User: The target is a DUF2141 domain-containing protein from Flavobacteriaceae: MKNQVFILMLILGCGFVKAQETEGATIKMEITNIENAEGQMLIGLYDSEGNWLNKTFKGIFGKIKNGRCTAEFNNVSDGTYAISVFHDENNNGELDTNFMGIPKEDTGASNNAPANFGPPEWEDAKFEVKGKTIKQTIKL

The starting binder is a 64-residue minibinder: RKKYYYYYYYYYYLLLLLLLNGGSEEIKKPLEEFQEKFKRFKNAFSKENFAEAQKKNEEEQKQQ

Modelled complex:
Amino acid sequence: MKNQVFILMLILGCGFVKAQETEGATIKMEITNIENAEGQMLIGLYDSEGNWLNKTFKGIFGKIKNGRCTAEFNNVSDGTYAISVFHDENNNGELDTNFMGIPKEDTGASNNAPANFGPPEWEDAKFEVKGKTIKQTIKL
Amino acid sequence: RKKYYYYYYYYYYLLLLLLLNGGSEEIKKPLEEFQEKFKRFKNAFSKENFAEAQKKNEEEQKQQ
Repeated sequence: MKNQVFILMLILGCGFVKAQETEGATIKMEITNIENAEGQMLIGLYDSEGNWLNKTFKGIFGKIKNGRCTAEFNNVSDGTYAISVFHDENNNGELDTNFMGIPKEDTGASNNAPANFGPPEWEDAKFEVKGKTIKQTIKL
Repeated sequence: RKKYYYYYYYYYYLLLLLLLNGGSEEIKKPLEEFQEKFKRFKNAFSKENFAEAQKKNEEEQKQQ
């Protein structure tokens, strides 16, 4: 009788100590075909069409190793997202462009969305996050 | 990969068409859309905006 009461109290007490896990998804990224190891990768996560390539929701400075960069966004709520990346070769923390605004650095996007006549479109780059780990491989 | 060369030639092509057609609206609109898309792209990855987004990500990763 006393043992059963102690077990119940211990279970309740342990529950209060354990962190409340509102599990967001993890977005794992592998960026490949990076031309050289100079500088870093800037990796931007976008949380809506309106913010696509306008306002970055979360960002990562990724290290380059052996022509690859890996990174992840943790605790991502359910929703529709897209990713844009670029190779910041001079390590200045921003996208370099010529005087006309055309990027001078290699870029990539989720789903390997094409960028033939301008930056990739949201509709090509978007993907769904629904509480499970997602993997995006992006080829520069 | 180095797609900016392609963008560069495409941009000059549109400018040439604009000059040859006396500022035709059919050429101005695609050119303005092209310019605006890259302006937004540069802004999303400006030093100030991206640093803010990166700090936001770091803060959330430290919370376990």

Where do they meet?

Reply: The binder's first helix lays tyrosines against target loops around Ile102 and Phe117. Its second runs past the target's Pro119 and Leu95 toward strand residues Leu42 and Phe86, and its third covers the target's Gly59 to Phe61. All structures and binding changes here are computed predictions, not observations.

User: Is the F50M variant predicted to strengthen or weaken binding?

Reply: Neither; predicted binding stays about the same. Binder Phe50, in helix 3, rests on the target's Leu42, Ile43, Thr56, Gly59, Ile60 and Phe61. Methionine keeps Leu42, Gly59 and Phe61, apparently enough hydrophobic coverage. The starting design remains the incumbent, the best so far.

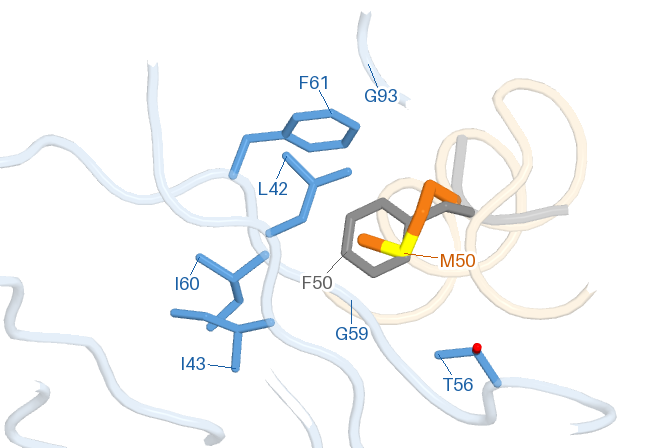
F50M near target Leu42, Gly59 and Phe61, with the old side chain gray, the new one orange and target residues blue. Here and below, any dashes link polar atoms that lie close in one sampled model; a bond that most other predictions lack is treated as absent in the text.

User: Does F41R with A53L help or hurt?

Reply: It hurts predicted binding, and the pair is dropped. Binder Phe41, in helix 2, lies against target Leu53, Leu95, Pro103 and Pro119, while Ala53, in helix 3, hydrogen-bonds to target Gly59 through its backbone. The variant cannot be placed reliably, so either buried charge or added bulk could be responsible.

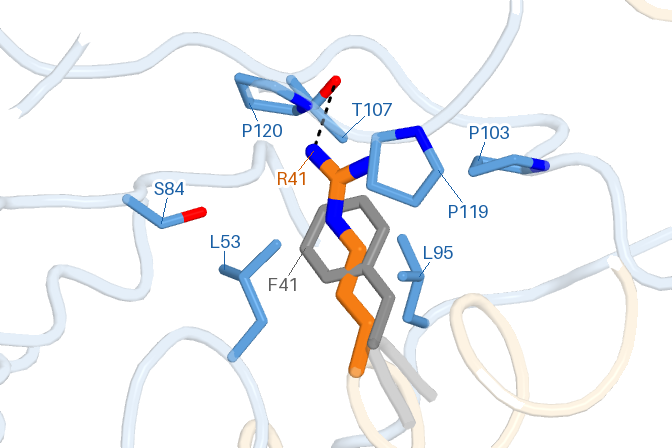
F41R with target Leu53, Leu95, Pro103 and Pro119.

User: Tell me whether K3A affects how the binder binds.

Reply: It doesn't appear to in the prediction. Lysine and alanine alike only graze target Ala115 from the binder's opening loop, so there is little to lose. The incumbent stays.

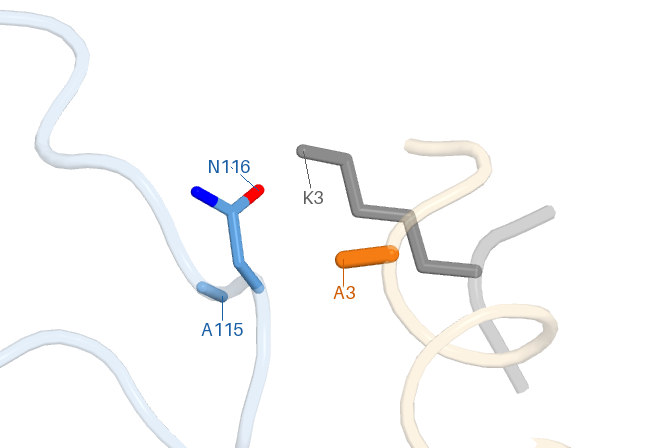
K3A beside target Ala115 and Asn116.

User: Does the F38L variant hold on to the target more tightly?

Reply: Seemingly yes, as modelled, and it becomes the incumbent. In helix 2, binder Phe38 touches target Gly101, Pro103, Gly118 and Pro119; leucine keeps only Gly101 and Pro119. Meanwhile binder Tyr4 gains packing on target Ile102 and hydrogen bonds to Glu105 and Thr107. A smaller hydrophobic residue may let its surroundings settle better.

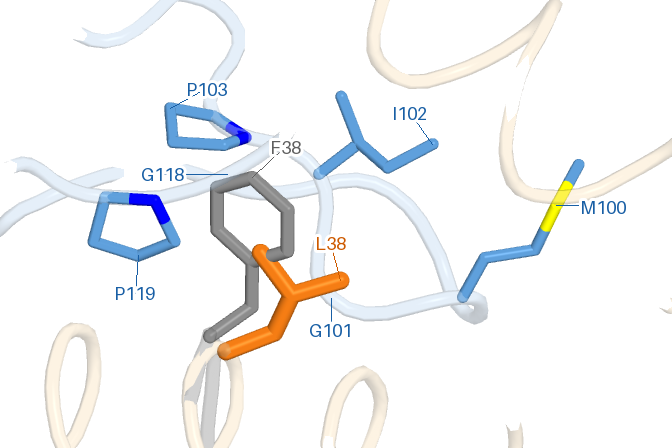
F38L among target Gly101, Pro103, Gly118 and Pro119.

User: Is binding worse or better with F41Q and Q54R?

Reply: Predicted to be better, so both are carried forward. Binder Gln41 keeps target Leu95 and Pro119 but gives up the ring's contacts with Leu53, Pro103 and Thr107. In helix 3, binder Arg54 touches only target Phe61, where glutamine also reached Gly59 and Ile60. These losses don't explain the gain, and neither substitution can be credited alone.

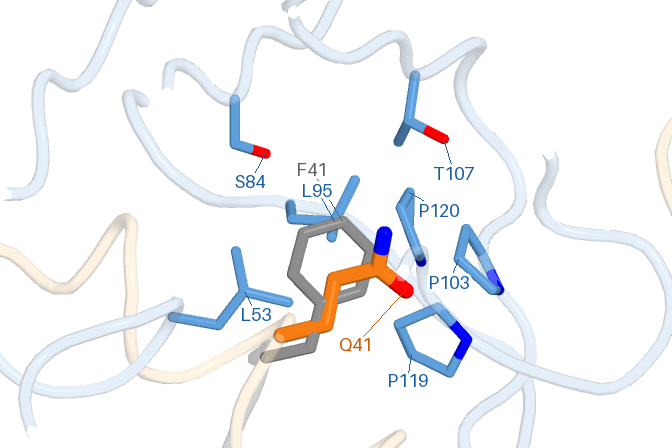
F41Q with target Leu53, Leu95, Pro103 and Pro119.

User: Verdict on A44I?

Reply: Highly detrimental to predicted binding, and rejected. Binder Ala44, in helix 2, touches target Leu53 and uses its backbone to hydrogen-bond with Tyr46 and Thr56. Isoleucine presses against target Tyr46, Leu53, Asn54 and Lys55, but those bonds vanish. Its branched side chain probably holds the backbone too far away.

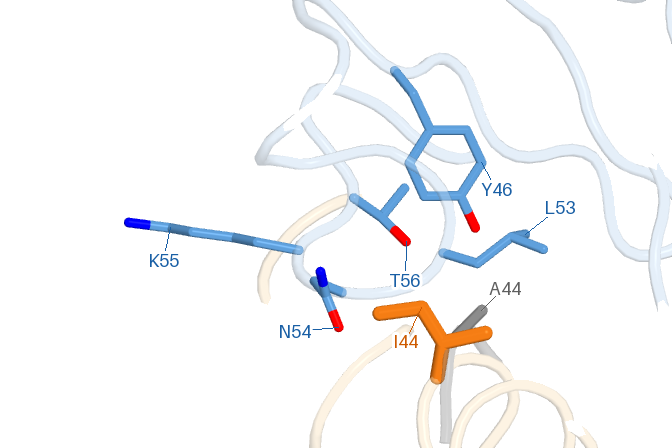
A44I beside target Tyr46, Leu53 and Thr56.

User: Is A53W predicted to strengthen or weaken binding?

Reply: Predicted to weaken it, so alanine stays. Binder Ala53 now sits against target Gly59 and Phe61, whereas tryptophan lies over Phe57, Lys58 and Gly59. Binder Ala44 also loses its bond to target Thr56, suggesting that the large ring displaces the binder.

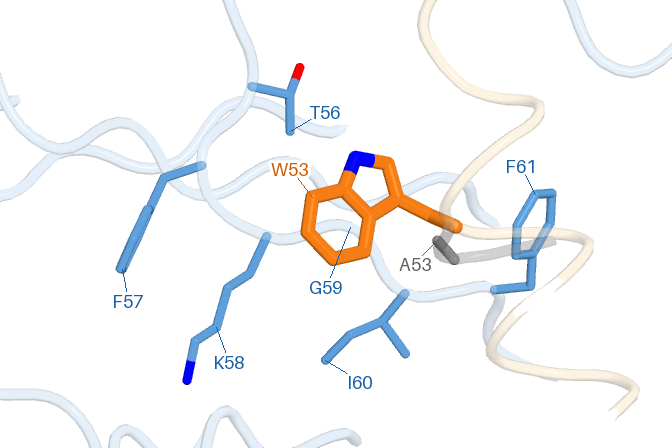
A53W along target Phe57 to Phe61.

User: Does K42T with R54L help or hurt?

Reply: It is expected to hurt, and the incumbent stands. Binder Lys42, in helix 2, hydrogen-bonds to the backbone of target Leu95 and leans on Thr97; the shorter threonine keeps only Thr97. Binder Leu54 adds target Gly59 and Ile60 to the Phe61 contact. The lost bond is a plausible cause, though the substitutions aren't separated.

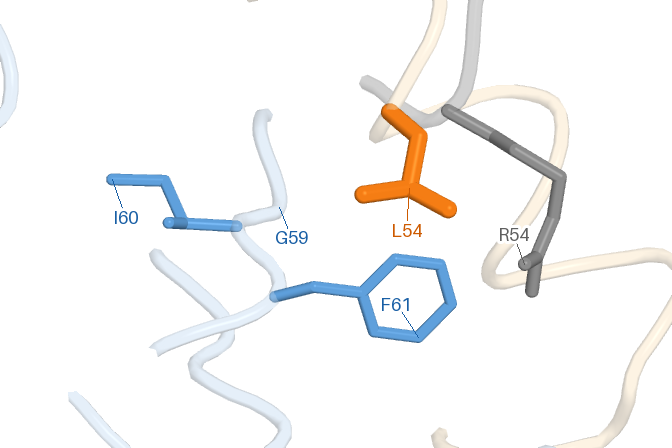
R54L near target Gly59, Ile60 and Phe61, with the old binder laid onto the new pose.

User: Tell me whether L38D affects binding.

Reply: It seems to: predicted binding weakens sharply, and leucine is kept. Binder Leu38 covers target Gly101 and Pro119, while the aspartate variant has no trustworthy bound structure. Burying a carboxylate against this largely nonpolar patch would likely cost it water without offering a charged partner.

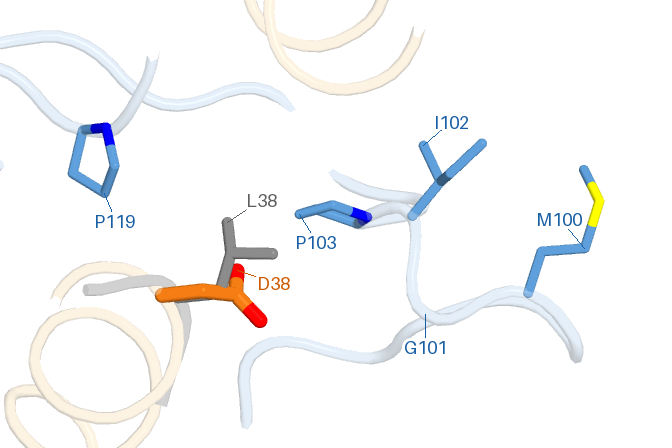
L38D near target Gly101, Pro103 and Pro119.

User: Does the variant with Y6M and N49F hold on more tightly?

Reply: Seemingly not; its modelled grip loosens, and neither is kept. In helix 1, binder Tyr6 touches target Asn116 and Phe117, and methionine retains only Phe117. In helix 3, binder Asn49 hydrogen-bonds to the backbone of target Asn54 and Thr56, which phenylalanine merely brushes. Losing those bonds may matter, but either substitution could contribute.

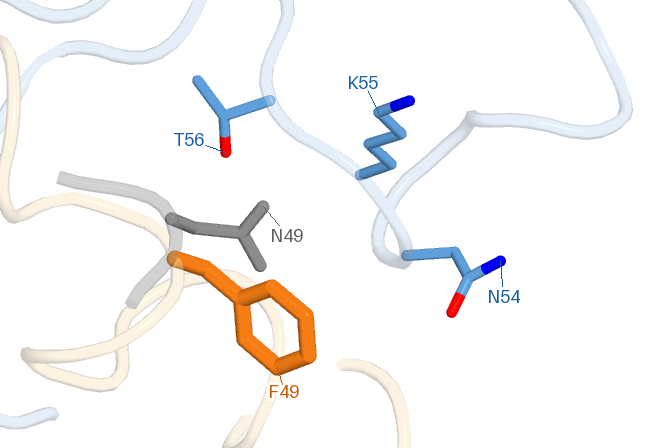
N49F beside target Asn54, Lys55 and Thr56.

User: Is binding worse or better with K42R and K47E?

Reply: Worse, by prediction, so both lysines stay. Binder Arg42 preserves the contacts with target Leu95 and Thr97 and adds a salt bridge to Glu94. In helix 3, binder Lys47 skims target Asn92 and Glu94, while glutamate makes no lasting contact. Repulsion from Glu94 might outweigh the new bridge, though the pairing leaves that open.

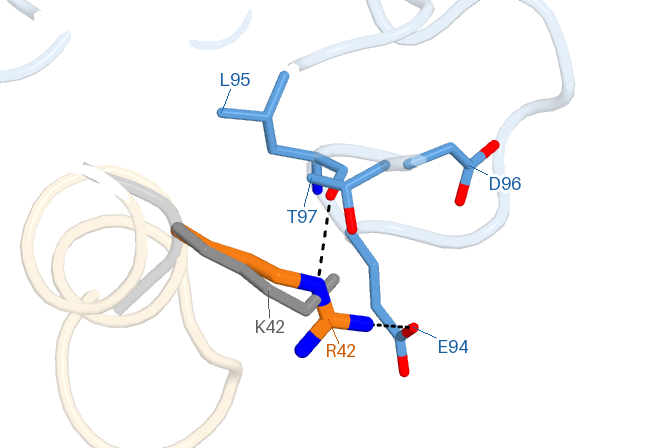
K42R with target Glu94, Leu95 and Thr97.

User: Verdict on L38Y with F45M?

Reply: Strongly detrimental in the prediction, and discarded. Binder Leu38 meets target Gly101 and Pro119, and Phe45, in helix 2, nestles against target Leu42, Ser84, Val85 and Phe86. No dependable pose emerges for the variant. Tyrosine may crowd the loops, methionine may fill the strand pocket poorly, or both.

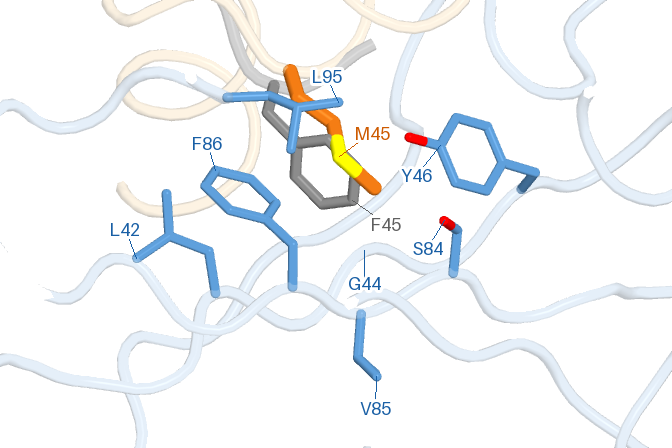
F45M among target Leu42, Ser84, Val85 and Phe86.

User: Is Y6G predicted to strengthen or weaken binding?

Reply: Predicted to strengthen it, making this variant the incumbent. Glycine hardly reaches target Asn116 and Phe117, where binder Tyr6 rested, and binder Tyr10 and Phe34 also lose Phe117. The contacts don't account for the gain, especially as glycine usually destabilizes helices. Perhaps removing the side chain lets helix 1 sit more comfortably.

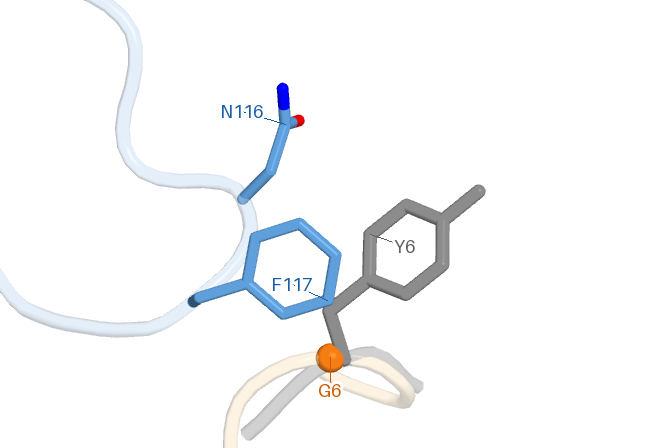
Y6G beside target Asn116 and Phe117.

User: Does K56R help or hurt?

Reply: Neither, as computed, so lysine stays. Binder Lys56, in helix 3, has no consistent target contact. Arginine hydrogen-bonds to the backbone of target Thr56 and Phe57, but binder Arg1 loses its bond to target Lys104. The changes may cancel, or such peripheral bonds may be worth little.

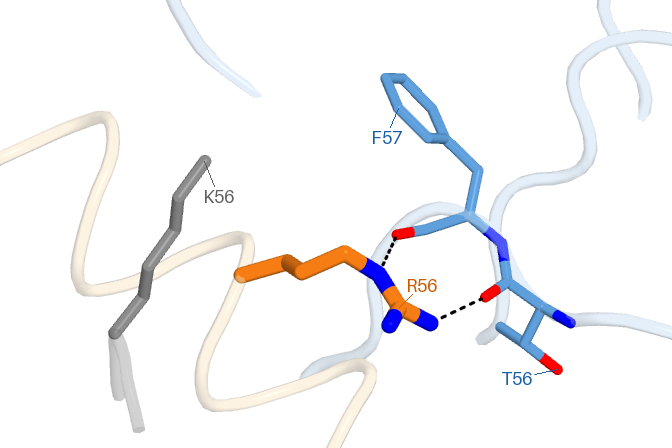
K56R near target Thr56 and Phe57, with the old binder laid onto the new pose.

User: Tell me whether K47P with F50M affects binding.

Reply: It seems to: modelled binding weakens, and the incumbent holds. Binder Pro47 touches target Glu94, where lysine now has no stable contact, while Met50 gives up target Ile43 and Ile60. F50M alone is neutral in the starting design, which casts suspicion on the rigid proline, although the binder has changed since.

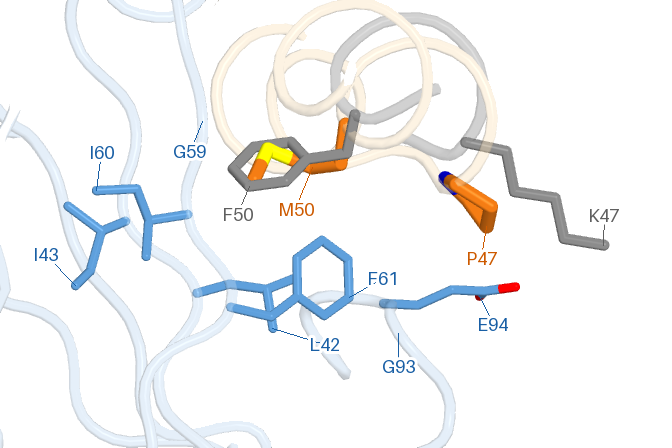
K47P and F50M with target Glu94, Leu42, Ile43, Ile60 and Phe61.

User: Does the A44G variant hold on more tightly?

Reply: Seemingly not; its predicted grip stays similar, and alanine remains. Binder Gly44 keeps the backbone bond to target Thr56 and adds one to Tyr46. Given the isoleucine result, this position probably just needs to be small enough for its backbone to approach.

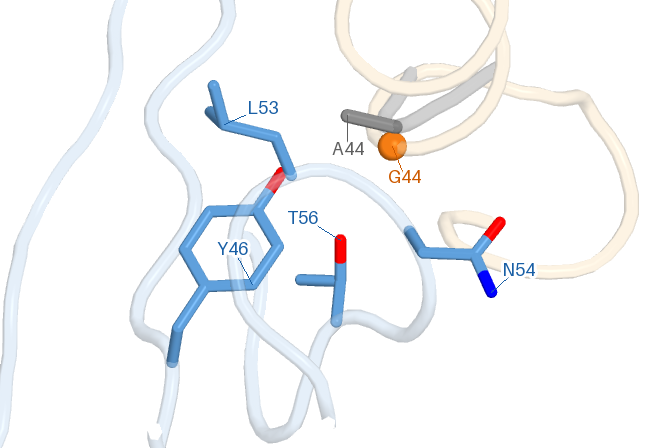
A44G beside target Tyr46 and Thr56.

User: Is binding worse or better with F34I?

Reply: Predicted to be worse, so phenylalanine stays. Binder Phe34, in helix 2, lies on target Gly118, whereas isoleucine only grazes Phe117. Helix 1 gains some contacts, but binder Tyr4 loses target Ile102 and Glu105. A flat ring may suit the exposed glycine backbone better than a short, branched chain.

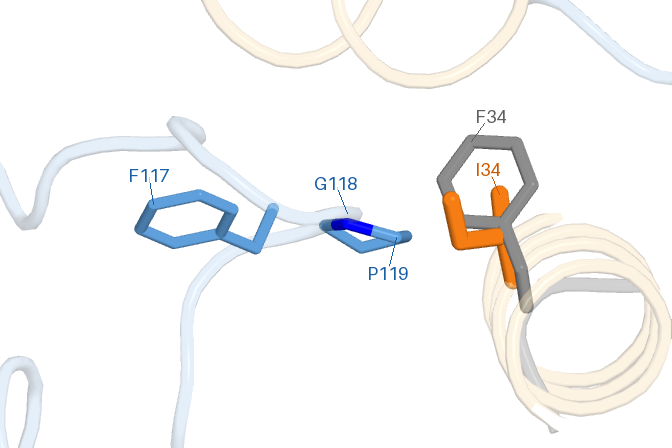
F34I near target Phe117, Gly118 and Pro119.

User: Which design comes out best overall?

Reply: The one carrying Y6G, F38L, F41Q and Q54R, confidently modelled and predicted to bind far better than the start: RKKYYGYYYYYYYLLLLLLLNGGSEEIKKPLEEFQEKLKRQKNAFSKENFAEARKKNEEEQKQQ

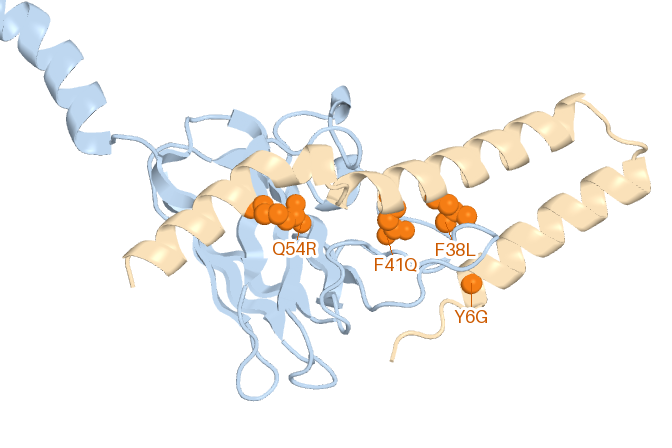
The final complex, with the target pale blue, the binder pale orange and side chains that differ from the start as orange spheres.

User: What does this target want from a binder?

Reply: The predictions favor hydrophobic coverage of both its strands and its loops. On the strands, binder Phe45 sits against target Leu42 and Phe86, and Phe50 against Leu42 and Phe61, with methionine tolerated at 50 in the starting design. On the loops, binder Tyr4, Tyr7 and Tyr8 gather around target Ile102, though none is varied here. Phenylalanine is preferred to isoleucine at binder position 34, and leucine to phenylalanine at 38.

They also favor small residues at binder positions 44 and 53, glycine over tyrosine at 6, and Gln41 with Arg54 as a pair. Binder Lys42 and Asn49, which bond to target backbone, look worth keeping, though the evidence comes only from paired substitutions.

The things to avoid are negative charge at binder position 38, bulk at 44 or 53, and probably glutamate or proline at 47. Extra contacts alone are a poor guide, since predicted binding often improves here when a large side chain is trimmed.